A binder for this site has two kinds of chemistry to deal with: exposed hydrophobic side chains bordered by charged ones, and a C-terminal tail ending in two glycines, which offer only backbone. The target is the molybdopterin synthase sulfur carrier subunit from Micrococcales, and the binder is an antibody Fv. All structures and binding outcomes here are computed predictions, not assay results.

Target sequence: MITVRLFAAAADVVGTKQLELHADTVADVVTQLSDARTSADVISRCSFLVDGARATEQTALQPGATVDVLPPFAGG

Starting design: VH: EVQLVQSGAEVKKPGASVKVSCKASGYTFDDYGMHWVRQAPGQGLEWIGGIFPVVGYTIYRRKFQGRVTMTADTSTSTVYMELSSLRSEDTAVYYCARDNNRPLDYWGQGTLVTVSS VL: DVQVTQSPSSLSASVGDRVTITCRSSQSVTDKNGYNRLSWYLHKPGKAPQLLIYEASNRASGVPDRFSGSGSGTDFTLTISSLQPEDFATYYCMQGVPGIGTFGQGTKVEIK

Predicted starting complex, target first:
Amino acid sequence: MITVRLFAAAADVVGTKQLELHADTVADVVTQLSDARTSADVISRCSFLVDGARATEQTALQPGATVDVLPPFAGG
Amino acid sequence: EVQLVQSGAEVKKPGASVKVSCKASGYTFDDYGMHWVRQAPGQGLEWIGGIFPVVGYTIYRRKFQGRVTMTADTSTSTVYMELSSLRSEDTAVYYCARDNNRPLDYWGQGTLVTVSS
Amino acid sequence: DVQVTQSPSSLSASVGDRVTITCRSSQSVTDKNGYNRLSWYLHKPGKAPQLLIYEASNRASGVPDRFSGSGSGTDFTLTISSLQPEDFATYYCMQGVPGIGTFGQGTKVEIK
């Protein structure tokens, strides 16, 4: 079980600021959050943290991890 | 309306530290990042780094790594930038700027930091 | 690090002229989803910078139609279709490739 926290436009298009998912990678999280076309456009522009560290879509997730879905960040 | 109000001008000696504040209003502080950018006299804009306050994530341009610390107080909607081991080359106007899903859309008024011996 | 170079460094033009400023990045700033991580800013002495263009071609709120942006990958252009007296300023591009924010060195636009 993965905790996902959403910020700014990501929270707006998904409809919540936090949810829990089963996911093995950040890409699995992106896929589940991108179920609608409008959410896919927004989520595709976001940056991701896993347990506070910058991540890519290939980043593996351990049970109990937290994924933060942030607006685009110059350094992220 | 979005406003970013910075602390006042500072005069420092080489080797000292300076801490500049940026108080945000008019938007949900927890949803956005904040960046710091400076302009030295006769020079262009230079990105220093950024913070995403609610999660405590920071990133700094490599040349400032080790000298800069960015922090936030979410209860007062305020971001801080501290620059240590000041040199005369650090004399500049320092700006905070908000990051939304676009680059830097709102900017503070700027804070002049003067480093002189 | 990503290098960003603007051309020209300065120019003089008359009111009504079409002005073109270019920005070149040492690495592509187009992300894997096709979005260009490049923005343009206007900066006047004594004032804070103002966002003009984001994602290479989108005008920010309140920016006049005479400003437009184009390009992708490494090469980008800001165009002012009919220069106005209030457009005297220094213009900066900024790239936001993950890990580094980088401004170009600036282009000073002076009115003849």

Numbering is sequential along each chain. Binder residues are marked VH or VL, and unmarked residues belong to the target. Initially, VH covers Phe7, Leu49 and Leu70 on the target's strands and Pro71 to Ala74 in its tail, while VL meets Ser44, Arg45, Glu57 and Pro72. Each variant is built on and compared with the baseline, the best design so far.

If VH D31V + VH Y57N goes ahead, the baseline is predicted to remain by far the better binder. VH Asp31 ordinarily rests against Ala8, and VH Tyr57 against Leu49 and Phe73. The variant cannot be placed reliably, so the loss of aromatic packing is only a possible explanation.

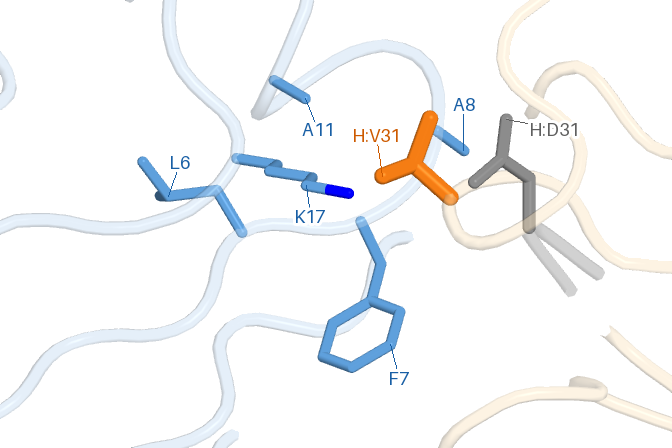
VH D31V near target Phe7, Ala8 and Lys17, with the old side chain gray, the new one orange and target residues blue. The close-ups each come from a single predicted structure, whose polar contacts are dashed; the discussion ignores those that don't recur across predictions.

Once VH G33S + VL P98N is made, the predicted interaction is strengthened. VH Gly33 grazes Phe73, and VL Pro98 grazes Arg54 and Ala74, yet neither replacement holds a steady contact. Instead the pose shifts: VH Asp31 gains a salt bridge with Lys17, and VH Trp47 meets Phe73 as VH Tyr57 leaves it. The benefit may therefore be indirect. Both changes enter the baseline.

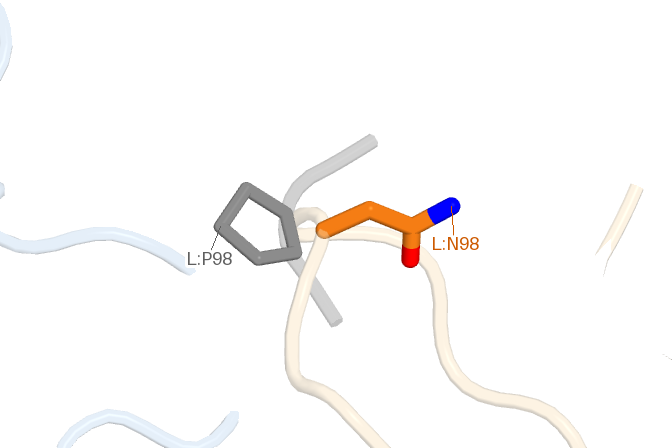
VL P98N, with the old binder laid onto the new pose and no target residue near enough to draw.

The expectation is that VH V55K + VH N101L greatly weakens binding. In the baseline, VH Val55 sits among Phe7, Leu49, Asp68 and Leu70, while VH Asn101 touches Ala9 and hydrogen-bonds to Asp12. No dependable pose emerges. Putting a charge in a mostly hydrophobic patch could be costly, as could removing the hydrogen bond.

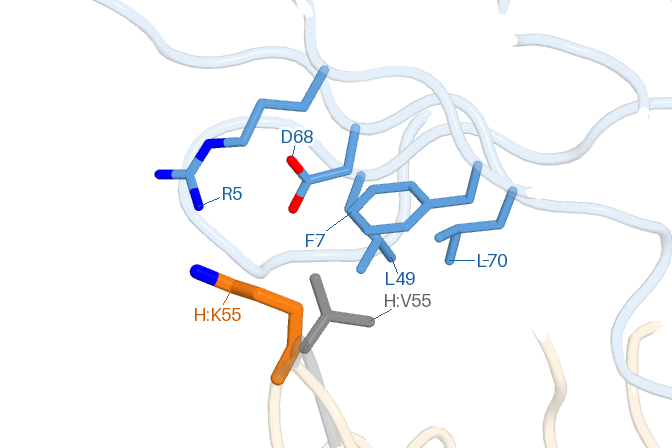
VH V55K beside target Phe7, Leu49, Asp68 and Leu70.

The VH N101G + VL I100V variant, modelled with the target, is seemingly a much stronger binder. VH Gly101 gives up Ala9 and Asp12 and just brushes Pro71 and Pro72, while the faint contact at VL position 100 moves from Phe73 to Ala74. The pose shifts again, bringing VH Ser33 against Phe73. Glycine may let CDR-H3 settle beside the tail, though neither change is tested alone. Both are carried forward.

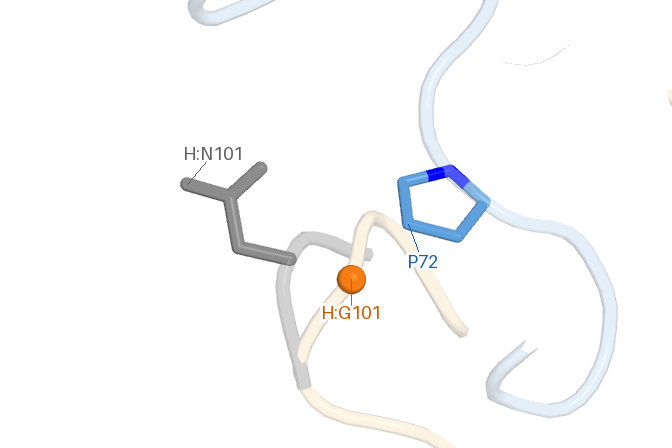
VH N101G near target Pro72, with the old binder laid onto the new pose.

With VH V55Y + VH D99S, predicted affinity falls sharply. The baseline has VH Val55 against Phe7 and VH Asp99 hydrogen-bonded to the Ala74 backbone. Tyrosine may be too bulky and serine too short for these roles, but there is no trustworthy pose to check.

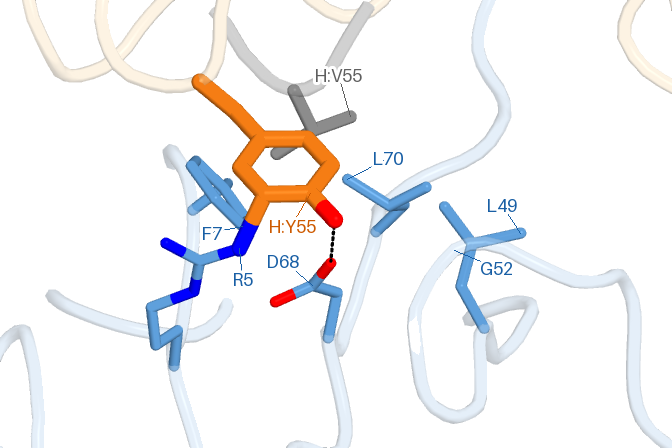
VH V55Y among target Phe7, Leu49, Asp68 and Leu70.

Consider VH H35L + VH I59L, which leaves computed binding about the same. VH Leu35 keeps the histidine's contacts with Phe73 and Ala74, and VH Leu59 keeps the isoleucine's contact with Phe73. Similar bulk seems sufficient for this packing. The baseline stays as it is.

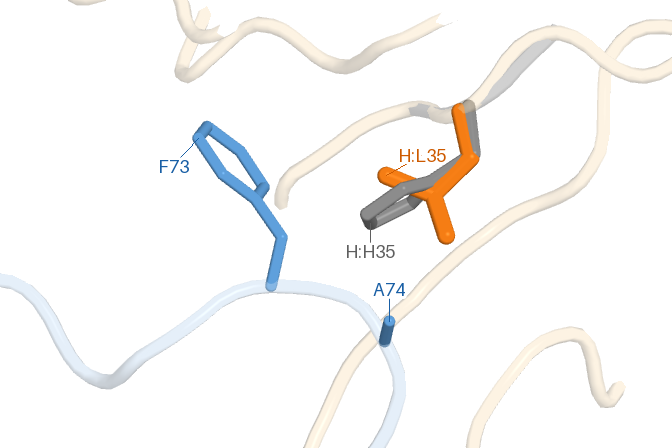
VH H35L beside target Phe73 and Ala74, with the old binder laid onto the new pose.

If VH G101S + VL R37S is applied, the baseline is expected to be the better binder. VL Arg37 hydrogen-bonds to the backbones of Arg45 and Gly75 and lies along Gly75 and Gly76, whereas serine keeps only the Gly75 bond. VH Ser101 makes no lasting contact with the tail's prolines. Arginine's reach, spanning helix and tail, is plausibly missed.

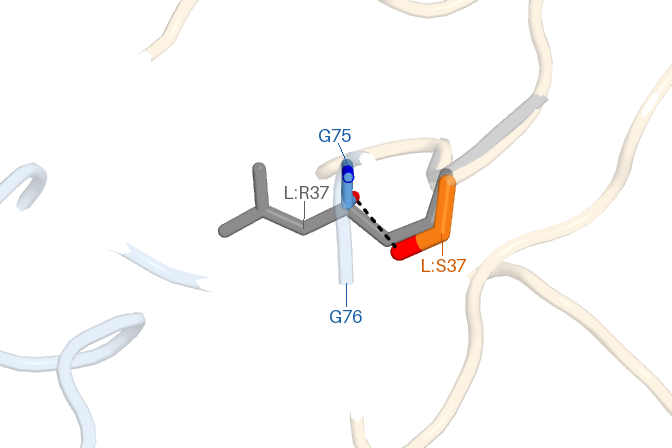
VL R37S near target Gly75 and Gly76, with the old binder laid onto the new pose.

Once VH D31R + VL N33E is made, the modelled interaction is severely undermined. VH Arg31 reaches beyond Ala8 to Leu6, Phe7 and Lys17, but brings positive charge toward that lysine. VL Glu33 leans on Ser44 and Arg45 without the asparagine's hydrogen bond to the Ser44 backbone, and VL Tyr35 loses Ser44 too. These costs may outweigh the added contacts.

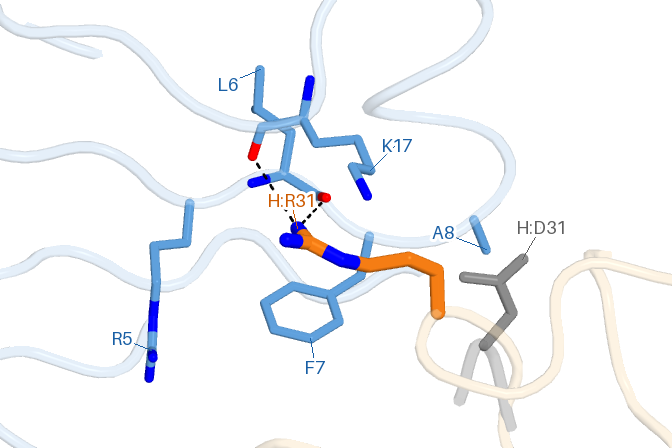
VH D31R near target Leu6, Phe7, Ala8 and Lys17.

The prediction is that VH F52I + VL E55D weakens binding greatly. VH Phe52 spans Phe7, Leu70, Pro71 and Phe73, while isoleucine reaches only Phe73. VL Asp55 preserves the salt bridge to Arg45 but loses the glutamate's packing there. Removing a ring that links strands and tail looks the likelier cause.

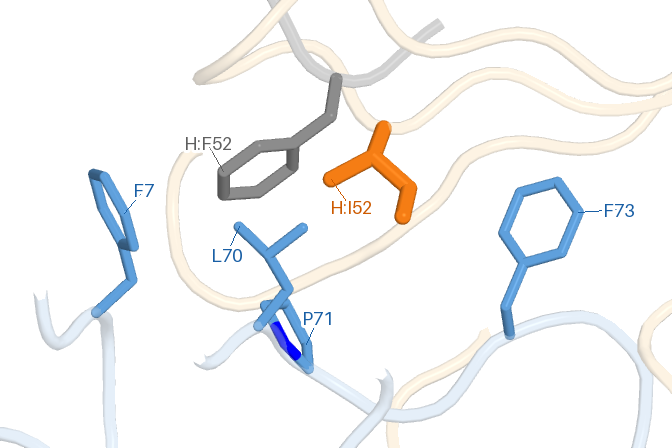
VH F52I among target Phe7, Leu70, Pro71 and Phe73.

Modelled in the complex, VH Y57W + VL Y35G appears to be a weaker binder. VH Trp57 adds Ser47 and Leu70 to the tyrosine's contacts with Leu49, Arg54 and Phe73. VL Gly35, however, surrenders a hydrogen bond to Ser44 and packing against Ser44 and Arg45. Wider coverage by VH apparently does not repay that loss at the helix.

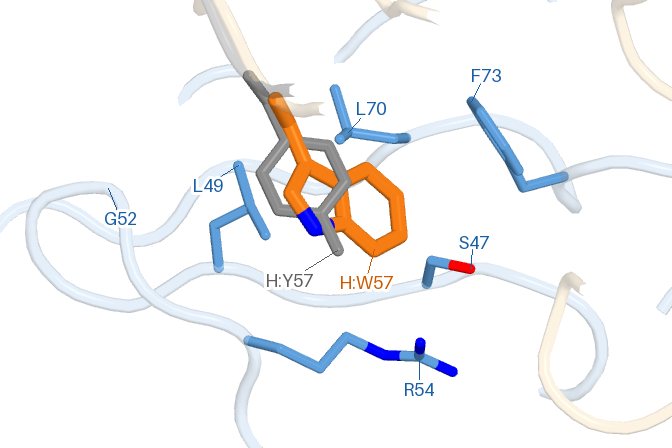
VH Y57W near target Ser47, Leu49, Arg54, Leu70 and Phe73.

For VH D31L + VL Y35Q, computed affinity is much worse. VH Leu31 touches Lys17 and bonds to Ala8 through its own backbone, but cannot make the aspartate's side-chain hydrogen bond. VL Gln35 loses Ser44 and hardly reaches Arg45, while VL Asn33 and VL Arg37 lose their bonds to the helix backbone. The tyrosine ring may help organize this polar cluster.

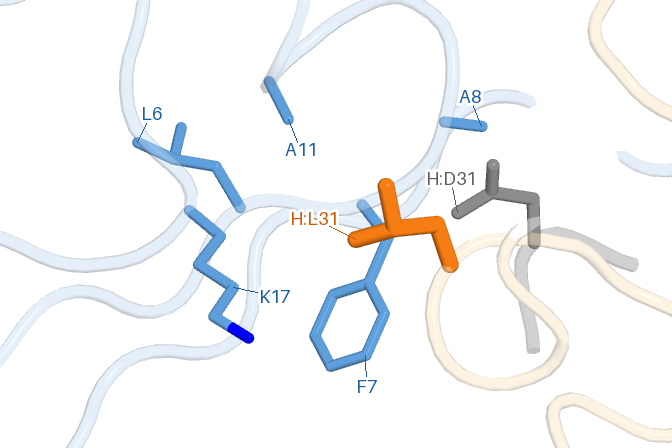
VH D31L beside target Phe7, Ala8 and Lys17.

Consider VH D99I + VL G96H, which is predicted to worsen binding greatly. VH Asp99 hydrogen-bonds to the Ala74 backbone, and VL Gly96 pairs backbone to backbone with Gly76. Both replacements drop these bonds and press against Phe73 instead. Extra packing seems a poor substitute for satisfying the tail's polar groups.

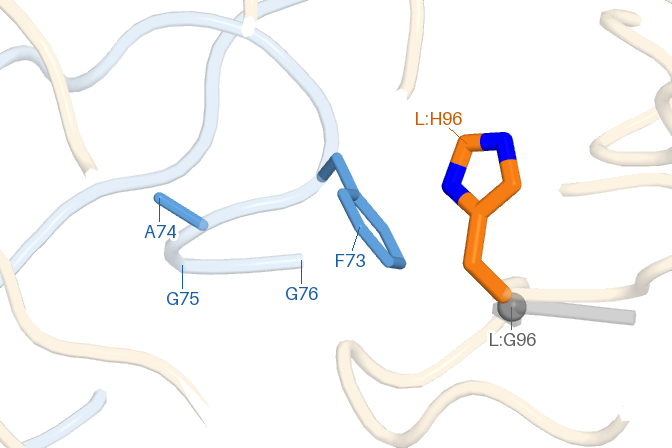
VL G96H beside target Phe73, Ala74, Gly75 and Gly76.

If VH V54P + VL K32L goes ahead, the baseline is predicted to be outperformed. VH Pro54 keeps the valine's contact with Phe7, and VL Leu32 lets go of Glu57. Elsewhere, the VL Asn98 backbone gains a hydrogen bond to Arg54, while VH Asp31 loses its bond to Ala8. Proline might stiffen CDR-H2, but the contacts do not clearly explain the gain. Both changes join the baseline.

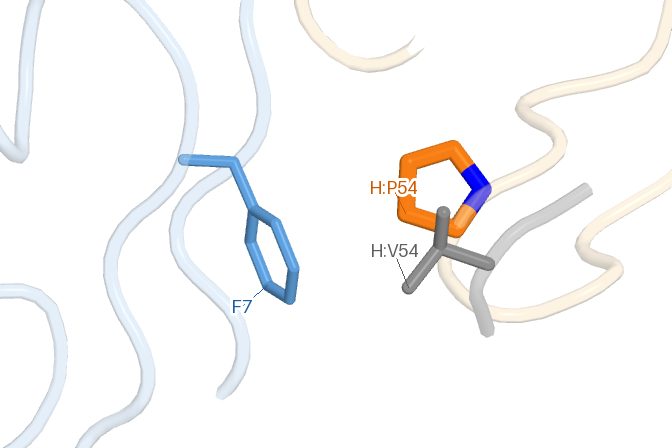
VH V54P next to target Phe7.

The expectation for VH V55H + VL N98V is much weaker binding. VH His55 extends beyond Phe7 to Leu49 and Leu70 and hydrogen-bonds to Asp68. Meanwhile, VL Val98 loses the Arg54 bond, and both VH Pro103 and VL Arg37 release Gly75. The new strand contacts seem not to compensate for a looser tail.

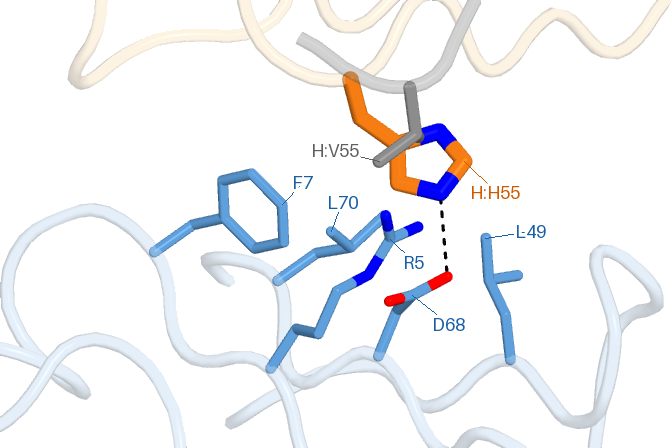
VH V55H among target Phe7, Leu49, Asp68 and Leu70.

The VH H35F + VL N98I variant, as modelled, is seemingly a weaker binder. VH Phe35 retains Phe73 but loses Ala74, and VL Ile98 lacks the Arg54 bond. The same Gly75 contacts disappear as with valine at VL position 98, suggesting that beta-branched residues there disturb the fit around the tail.

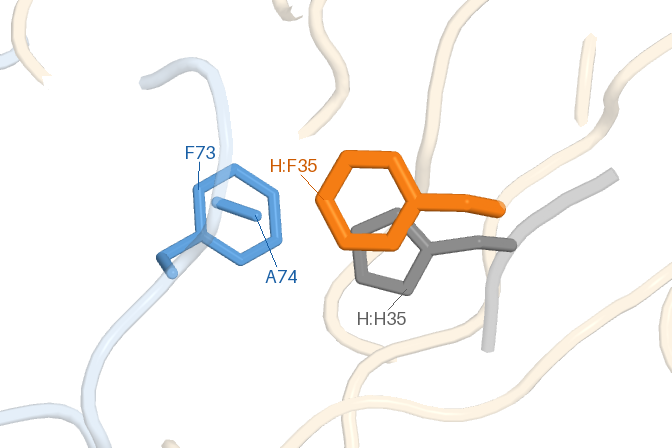
VH H35F beside target Phe73 and Ala74.

With VH V55I + VH D99L, predicted affinity declines. VH Ile55 adds Asp68 and Leu70 to its Phe7 contact, while VH Leu99 trades the Ala74 hydrogen bond for packing against Phe73 and Ala74. VL Arg37 loses Gly75, and the backbone bond to Gly76 passes from VL Gly96 to VL Glu55. The rearranged tail is probably less well held.

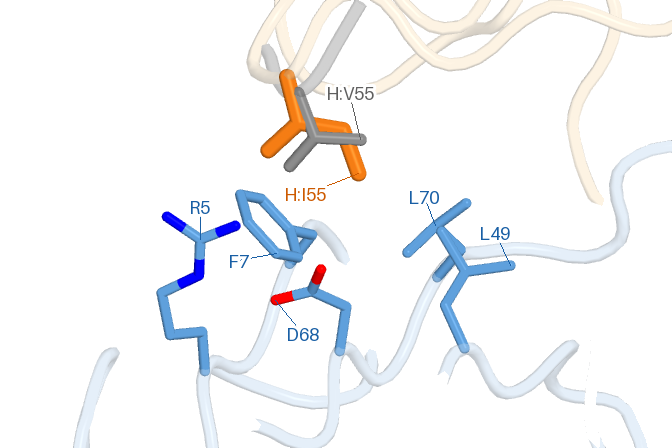
VH V55I near target Phe7, Asp68 and Leu70.

The best design overall carries VH G33S + VH V54P + VH N101G + VL K32L + VL P98N + VL I100V. It is predicted to bind far better than the start, and its interface is modelled with confidence.

Final design: VH: EVQLVQSGAEVKKPGASVKVSCKASGYTFDDYSMHWVRQAPGQGLEWIGGIFPPVGYTIYRRKFQGRVTMTADTSTSTVYMELSSLRSEDTAVYYCARDNGRPLDYWGQGTLVTVSS VL: DVQVTQSPSSLSASVGDRVTITCRSSQSVTDLNGYNRLSWYLHKPGKAPQLLIYEASNRASGVPDRFSGSGSGTDFTLTISSLQPEDFATYYCMQGVNGVGTFGQGTKVEIK

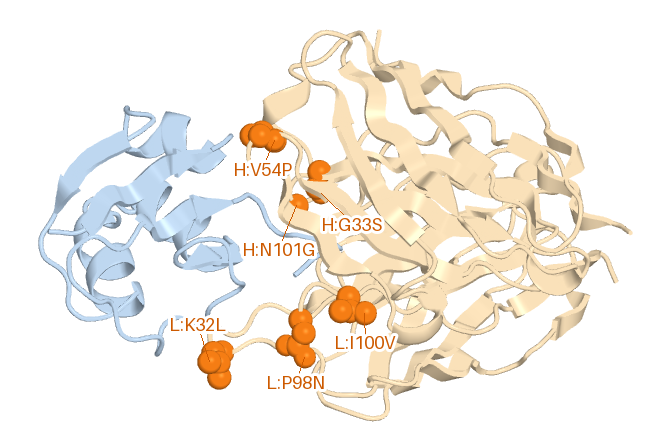
The final complex, with the target pale blue, the binder pale orange and side chains that differ from the start as orange spheres.

Because the changes come in pairs, preferences at single positions are inferences. Over Phe7, Leu49, Leu70 and Phe73, the predictions favor aromatic VH Phe52 and VH Tyr57, supported by compact VH Pro54 and VH Val55. Around Phe73, they favor small VH Ser33 and medium-sized side chains at VH positions 35 and 59, where leucines are tolerated.

Along the tail, they favor hydrogen bonds to the target backbone from VH Asp99, VL Arg37 and VL Gly96, with glycine at VH position 101. At Ser44 and Arg45, they favor the amide of VL Asn33, the ring and hydroxyl of VL Tyr35 and the negative charge of VL Glu55. Polar VH Asp31 and VL Asn98 are preferred beside Ala8 and Arg54, respectively. The predictions argue against bulky or charged residues at VH position 55, and against hydrophobic replacements that add contact at the expense of hydrogen bonds to the tail or helix.